The target was an antibiotic biosynthesis monooxygenase from Flavobacteriaceae.

Target sequence: MKIIIGKWHVKHECIDDFITLSKQATDISRKEAGNISFTFSEIKTDVNMFLFFEEWKGQQAIDFHVSQDYFKEFMLKSERMLLSKPAITIYDIESQTTL

Starting antibody Fv, with the heavy chain (HC) and light chain (LC) each numbered sequentially: VH: QVQLQQSGPGLVKPSGTLSLTCAVSGASLLWFAIYSWVRQSPGRGLEWIGGIYVYGSTKYSPSLKSRVTMSVDQPKNQFSLHLTSVTAADTAVYYCARDLLRYDYWGQGTLVTVSS VL: DIQLTQSPSSLSVSVGDRVTITCRASQAVGNYLAWYQQKPGKAPKLLLYAASNLASGVPSRFSGSGSGTDFTLTISSLQPEDFATYYCQHYGLGYFFGGGTKVEIK

Folding the sequences together gives this model.
């Protein structure tokens, strides 16, 4: 299992457009067979900051996701909406315990 | 403007290794794009060889995967193709390309001849 | 594997003609089909993607249609610079190219 965490800093004037675009990408991503979960959130402790929290079955699932036209279009359309490059990290999960 | 510039030898001996490098200028390598190699042999059409993501994941043509490797050098903004155990059937024009929404940028092409 | 069969393999046409090139996939590929133009000694150039979407900078005389297994590239009024070989490509289930269609000026 792999987790992707993305932090996105959005221009104030682009927030509504970014939310709309991100909700559409979230809905499509959740339909992928390799997606375990996909969450889009606003970070209330940081102005105009958003979080993607994603759980994927493995590297093949991530490669398939990244290869999709809707994902690439999201990356290209959102580029102009951002104050900085998104901080995106992929974590390899060796074990997990749910409390 | 994004440009892909190919380099590597145009003559390879049979059983040797074909090695090509593609240098990207005008943009950094995009982690969500696939950096690919396509070849075109005389009298035949285009053939996909494979592609690589910046983070190292690869996809290779099933007919070539036993002989092909690809790599990315992120600091140099380059990606490379290695094809081993070449024969005359591997004589072709080799292209590198960026696969973002399709092959939107191509290298200039390199004719590689496999000959003694 | 997916086979892409282009028809015709070549054609001779005059400036101003409407040109139609077909690409048939051996199995359904949705709309995951692109078209490329290649002139002698040059790399291919993207014309269309997703069956019908025009690539940036491509003249509006080029259009594409189809889905599933049958696809068409149309040049509404051929210009002298349109003499080239045209390739279809499927992307998705793998990466496959058609055999090409050579468009020659009569």
């Amino acid at each position: 299992m792999k987790i992707i965490i993305g932090k996105w800093h959005v221009k104030h004037e682009c927030i509504d457009d970014f939310i709309t675009l991100s909700k559409q990408a979230t809905d499509i991503s959740r339909k992928e067979a390799g997606n375990i979960s996909f969450t889009f959130s606003e970070i209330k402790t940081d102005v105009n900051m958003f979080l993607f929290f994603e759980e994927w079955k493995g590297q093949q699932a991530i490669d398939f996701h990244v290869s999709q036209d809707y994902f690439k279009e999201f990356m290209l359309k959102s580029e102009r909406m951002l104050l900085s490059k998104p901080a995106i990290t992929i974590y390899d999960i060796e074990s997990q315990t749910t409390l | 403007q994004v440009q892909l510039q190919q380099s590597g030898p145009g003559l390879v001996k049979p059983s040797g290794t074909l090695s090509l490098t593609c240098a990207v200028s005008g943009a950094s390598l995009l982690w969500f794009a696939i950096y690919s190699w396509v070849r075109q042999s005389p009298g035949r059409g285009l053939e996909w060889i494979g592609g690589i993501y910046v983070y190292g994941s690869t996809k290779y043509s099933p007919s070539l995967k036993s002989r092909v490797t690809m790599s990315v050098d992120q600091p140099k903004n380059q990606f490379s193709l290695h094809l081993t155990s070449v024969t005359a059937a591997d004589t072709a024009v080799y292209y590198c390309a960026r696969d973002l929404l399709r092959y939107d940028y191509w290298g200039q092409g390199t004719l590689v001849t496999v000959s003694s | 594997d997916i086979q892409l069969t282009q028809s015709p393999s070549s054609l001779s046409v005059s400036v101003g003609d409407r040109v139609t090139i077909t690409c048939r996939a051996s199995q359904a590929v949705g709309n995951y089909l692109a078209w490329y133009q290649q002139k002698p000694g040059k790399a291919p150039k993207l014309l269309l993607y997703a069956a019908s979407n025009l690539a940036s900078g491509v003249p509006s005389r080029f259009s594409g249609s189809g889905s599933g297994t049958d696809f068409t590239l149309t040049i509404s009024s051929l210009q002298p610079e349109d003499f080239a070989t045209y390739y279809c490509q499927h992307y998705g289930l793998g990466y496959f190219f058609g055999g090409g269609t050579k468009v020659e000026i009569k």

All structures and binding outcomes described here were computed rather than measured.

The first variant combined HC S28E in CDR-H1 with HC K59H in CDR-H2, replacing two residues that had no stable contact with the target. The pair was predicted to improve binding, and the variant became the parent, the best design so far, on which further mutations were made. HC Glu28 formed a salt bridge with target Lys85, while HC His59 lay against target Asp63 and hydrogen-bonded to it. Either new polar contact could have contributed.

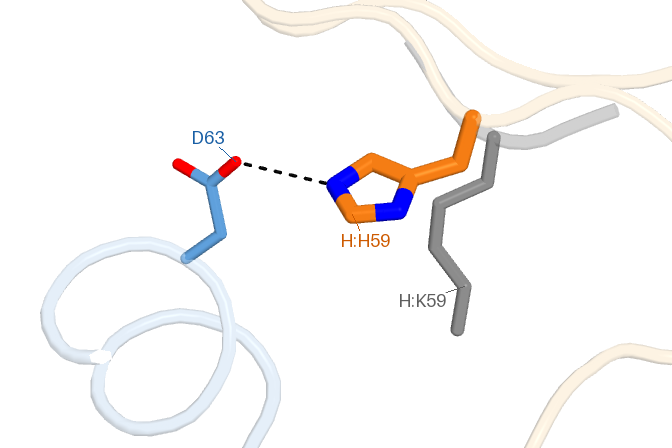
HC K59H beside target Asp63, with the old side chain in gray, the new one in orange and target residues in blue. Each close-up shows one of several predicted models, with close polar atoms joined by dashes; the text counts only contacts that most of the models share.

LC G92F placed an aromatic ring in CDR-L3, where the glycine had made no lasting target contact. Predicted binding was essentially unchanged, and the parent was kept. The ring did reach target Phe64, but this added hydrophobic contact brought no evident benefit.

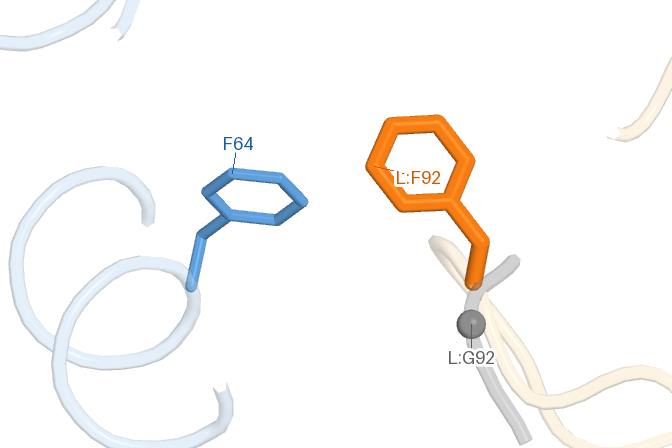
LC G92F with target Phe64.

In CDR-H2, HC Y53F removed the hydroxyl from a tyrosine that rested against target Asp63 and Val66 and hydrogen-bonded to the Asp63 backbone. The modelled interface improved, making this variant the new parent. The ring kept both packing partners, and contacts appeared elsewhere: HC Leu100 with target Lys72, HC Arg102 with the backbone of target Ser67, and LC Tyr32 with target Gln68. The hydrogen bond may not have repaid the cost of desolvating the hydroxyl.

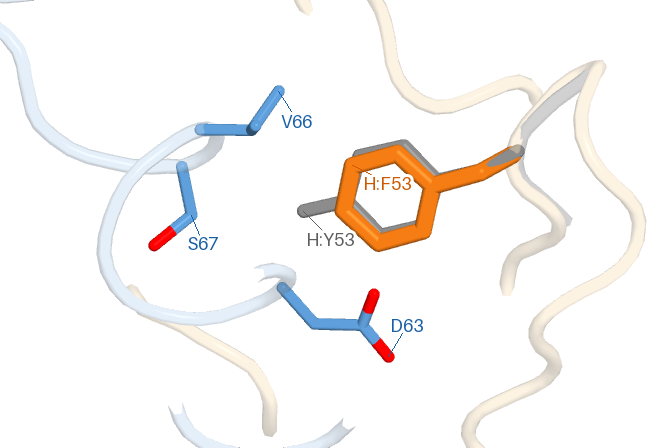
HC Y53F with target Asp63, Val66 and Ser67.

HC F32I and HC Y55V were introduced together. In the parent, HC Phe32 of CDR-H1 lay against target Phe71 and Met75, and HC Tyr55 of CDR-H2 hydrogen-bonded to target Asp63. The calculation strongly disfavored the combination. The isoleucine kept the old partners and added target Val66, but the valine lost the hydrogen bond and only grazed target Gln59 and Ile90. Losing that bond was a plausible cause, although the two mutations could not be separated.

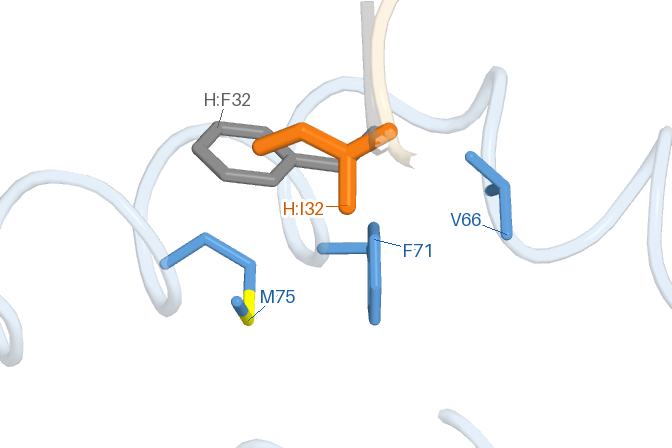
HC F32I with target Val66, Phe71 and Met75.

The next variant paired the reversion HC F53Y, at the ring touching target Asp63 and Val66, with HC L100F in CDR-H3. The leucine contacted target Lys72 and Leu76, and its backbone hydrogen-bonded to Lys72. Binding was predicted to weaken greatly. HC Tyr53 regained its hydrogen bond and HC Phe100 kept the leucine's contacts, but HC Trp31 lost target Val66 and Met75, and HC Leu101 lost Leu76. The reversion undid an earlier gain, and the bulkier residue at HC position 100 may also have displaced its neighbours.

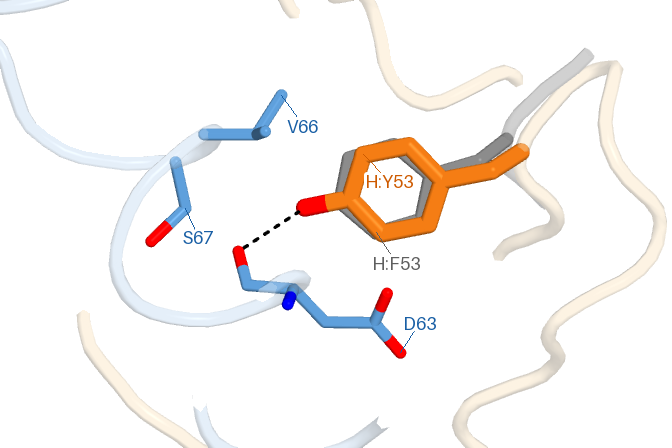
HC F53Y with target Asp63, Val66 and Ser67.

HC S57K replaced a CDR-H2 serine that hydrogen-bonded to target Asp63. This mutation was predicted to destabilize the complex severely. Despite its complementary charge, the lysine hardly reached the aspartate, and HC Phe53 and HC His59 both lost contact with it. A long side chain probably could not fit among the residues gathered around Asp63.

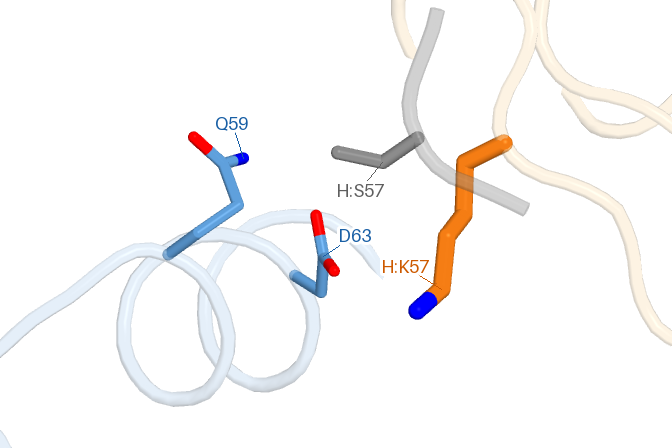
HC S57K with target Gln59 and Asp63.

HC Y55R, at the tyrosine bonded to target Asp63, was combined with LC Y49Q, at a framework tyrosine in marginal contact with target Asp69 and Glu73. The modelled interface deteriorated sharply. The arginine formed no salt bridge and merely brushed target Gln59 and Ile90, the glutamine found no steady partner, and LC Tyr91 lost its hold on Asp69. Polar contacts were thus lost at both target aspartates, and either mutation may have been responsible.

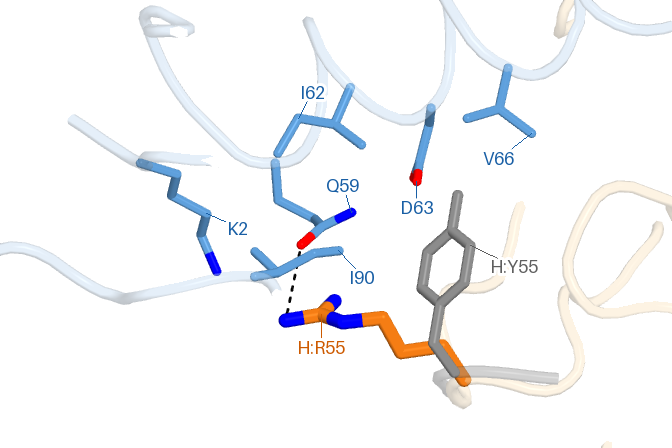
HC Y55R with target Gln59, Asp63, Ile90 and neighbouring residues.

HC F32V, made alone, shrank the side chain facing target Phe71 and Met75. It was predicted to impair binding. The valine still touched both residues, but HC Glu28 lost its salt bridge to target Lys85, and HC Leu100 no longer packed against target Lys72 or Leu76. The phenyl ring may therefore have helped to position the surrounding loops.

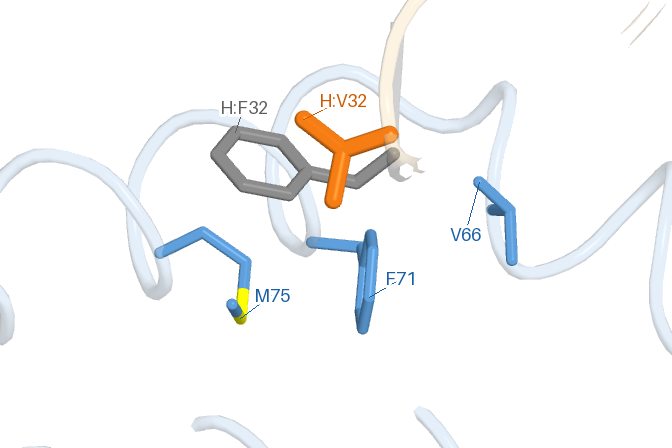
HC F32V with target Val66, Phe71 and Met75.

HC F32L and HC F53K replaced the ring against target Phe71 and Met75 and the ring against target Asp63 and Val66, respectively. This variant was heavily disfavored by the calculation. Its placement on the target was too uncertain for contacts to be assigned, leaving no structural explanation for the result.

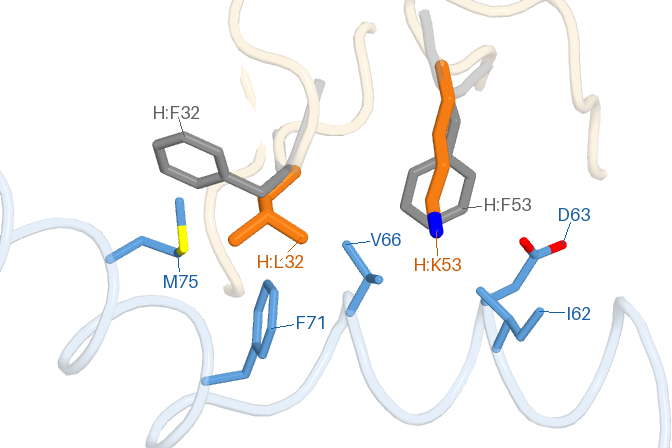
HC F32L and HC F53K, superimposed on the parent's pose, with target Asp63, Val66, Phe71 and Met75.

The single mutation HC Y55I exchanged the tyrosine bonded to target Asp63 for a branched aliphatic residue. It was predicted to weaken binding. The isoleucine made only glancing contact with target Gln59 and Ile90, and HC Trp31 lost target Val66. This isolated the position and suggested that the tyrosine's reach and hydroxyl were useful here, whereas the hydroxyl at HC position 53 had been dispensable.

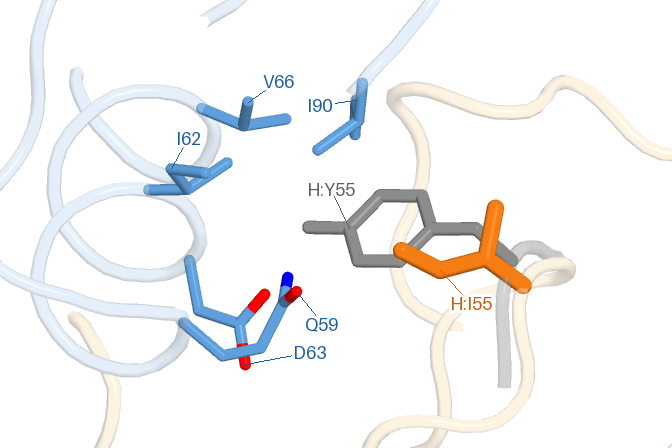
HC Y55I with target Gln59, Asp63, Ile90 and neighbouring residues.

HC S57H put an imidazole in place of the serine hydroxyl bonded to target Asp63. The calculation predicted a large impairment of binding. The histidine still hydrogen-bonded to Asp63 and also touched target Gln59, but HC Arg102 lost its bond to the target Ser67 backbone, and LC Tyr32 lost target Gln68. Together with the lysine result, this suggested that the position needed a small residue, since a larger one could disturb the interface even with the hydrogen bond intact.

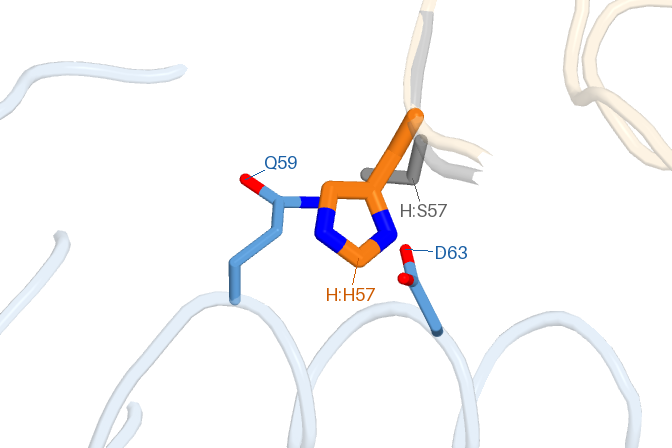
HC S57H with target Gln59 and Asp63.

HC F53A removed the ring lying against target Asp63 and Val66. The mutation was predicted to destabilize the complex. The alanine made no persistent contact, HC Trp31 lost Val66, and LC Leu93 lost Asp63 and target Phe64. The ring thus appeared to support the packing along this target helix.

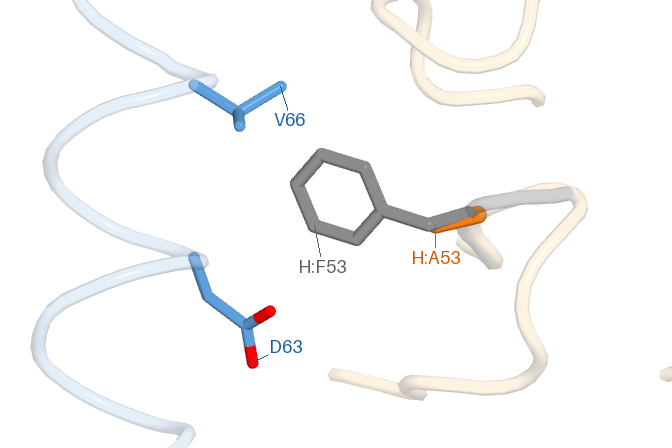
HC F53A with target Asp63 and Val66.

HC F32D introduced a carboxylate where the phenylalanine met target Phe71 and Met75. The modelled interface deteriorated. The aspartate kept Phe71 and made a backbone hydrogen bond to target Lys72, but both it and HC Trp31 lost Met75. The salt bridges from HC Glu28 to target Lys85 and from HC Asp99 to Lys72 also disappeared. Like valine, aspartate was probably too small, and its charge was a poor match for this nonpolar patch.

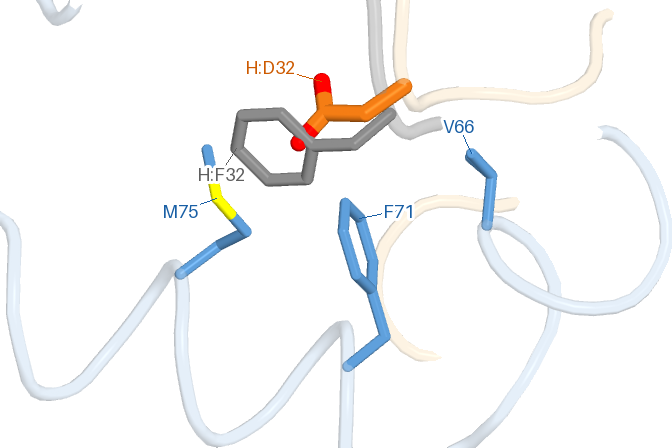
HC F32D with target Val66, Phe71 and Met75.

HC W31Y altered the CDR-H1 tryptophan spanning target Val66, Phe71, Met75 and Ile88, while HC Y55A truncated the tyrosine bonded to target Asp63. Together they were predicted to weaken binding substantially. HC Tyr31 kept the tryptophan's partners except Val66, and the alanine no longer engaged the target. Because HC position 55 had already proved sensitive, the cost of replacing the tryptophan remained unclear.

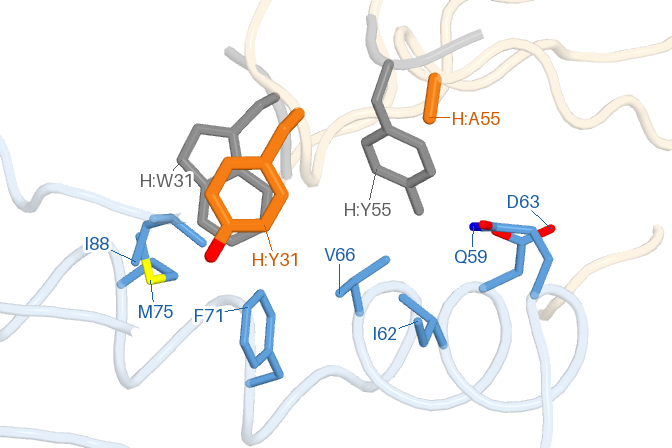
HC W31Y and HC Y55A with target Asp63, Val66, Phe71, Met75, Ile88 and neighbouring residues.

LC Y32G removed a CDR-L1 tyrosine that lay against target Gln68 and hydrogen-bonded to it, and LC A50G trimmed a CDR-L2 alanine that skimmed target Asp69. The calculation left the variant roughly level with the parent, which was retained. LC Gly32 lost the contacts with Gln68, while LC Gly50 remained at the fringe of Asp69. The tyrosine seemed to contribute little, unless the second mutation offset its loss.

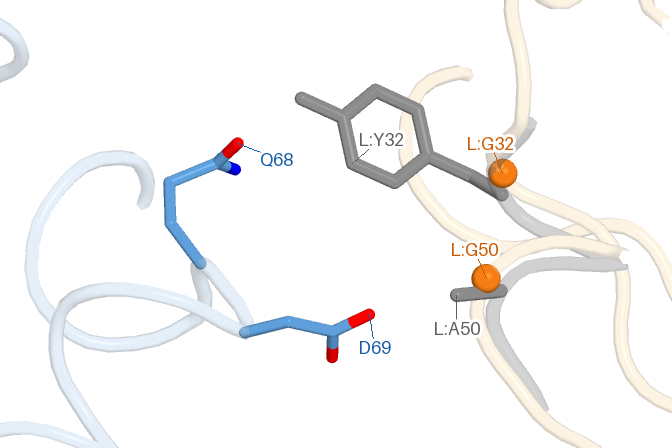
LC Y32G and LC A50G with target Gln68 and Asp69.

HC D99N neutralized a CDR-H3 aspartate that held target Lys72 through a salt bridge and a backbone hydrogen bond. It was accompanied by LC G30R, at a CDR-L1 glycine without a steady target contact. The pair was predicted to strengthen binding and was carried forward. HC Asn99 retained only faint contact with Lys72, while LC Arg30 hydrogen-bonded to target Gln68. HC Arg102 left target Ser67 and Asp69 for a salt bridge with target Glu73, and HC Leu101 gained contact with Asp69 and Lys72. Both mutations made the binder more positive, which may have suited this acidic stretch of the target, but neither was tested alone.

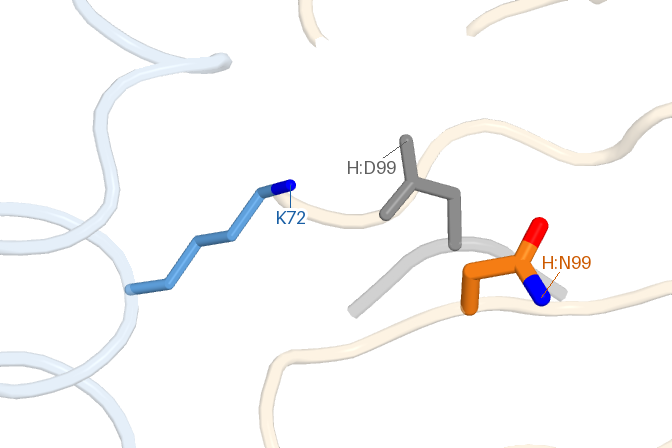
HC D99N with target Lys72.

This variant was the best overall, carrying HC S28E, Y53F, K59H and D99N together with LC G30R. It had a confidently modelled interface and was predicted to bind far more strongly than the starting antibody.

Final sequence: VH: QVQLQQSGPGLVKPSGTLSLTCAVSGAELLWFAIYSWVRQSPGRGLEWIGGIFVYGSTHYSPSLKSRVTMSVDQPKNQFSLHLTSVTAADTAVYYCARNLLRYDYWGQGTLVTVSS VL: DIQLTQSPSSLSVSVGDRVTITCRASQAVRNYLAWYQQKPGKAPKLLLYAASNLASGVPSRFSGSGSGTDFTLTISSLQPEDFATYYCQHYGLGYFFGGGTKVEIK

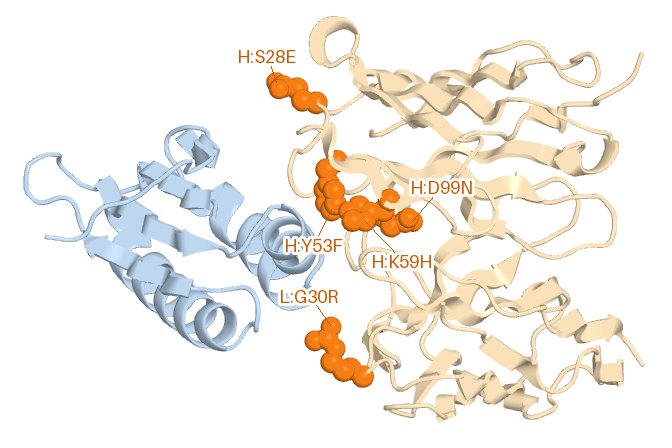
The final complex, with the target in pale blue, the binder in pale orange and side chains that differ from the start as orange spheres.

Taken together, the predictions favored a binder that surrounded target Asp63 with well-fitted, uncharged hydrogen-bonding residues: tyrosine at HC position 55, a small serine at 57 and histidine at 59. Beside them, phenylalanine at HC position 53 covered target Val66 and was preferred to tyrosine or alanine. The nonpolar patch of target Phe71, Met75 and Ile88 was served by large aromatics, HC Trp31 and HC Phe32, while HC Leu100 and HC Leu101 covered target Lys72 and Leu76. The favored design also paired HC Glu28 with target Lys85, HC Arg102 with target Glu73, LC Arg30 with target Gln68 and LC Tyr91 with target Asp69, although their individual contributions were not established.

The predictions argued against enlarging HC Ser57, replacing HC Tyr55, or putting a small or charged residue in place of HC Phe32. Lysine or arginine placed near target Asp63 did not form the salt bridge that charge alone would suggest. Adding a ring against target Phe64 brought no computed gain, and the salt bridge to target Lys72 was not required in the best design.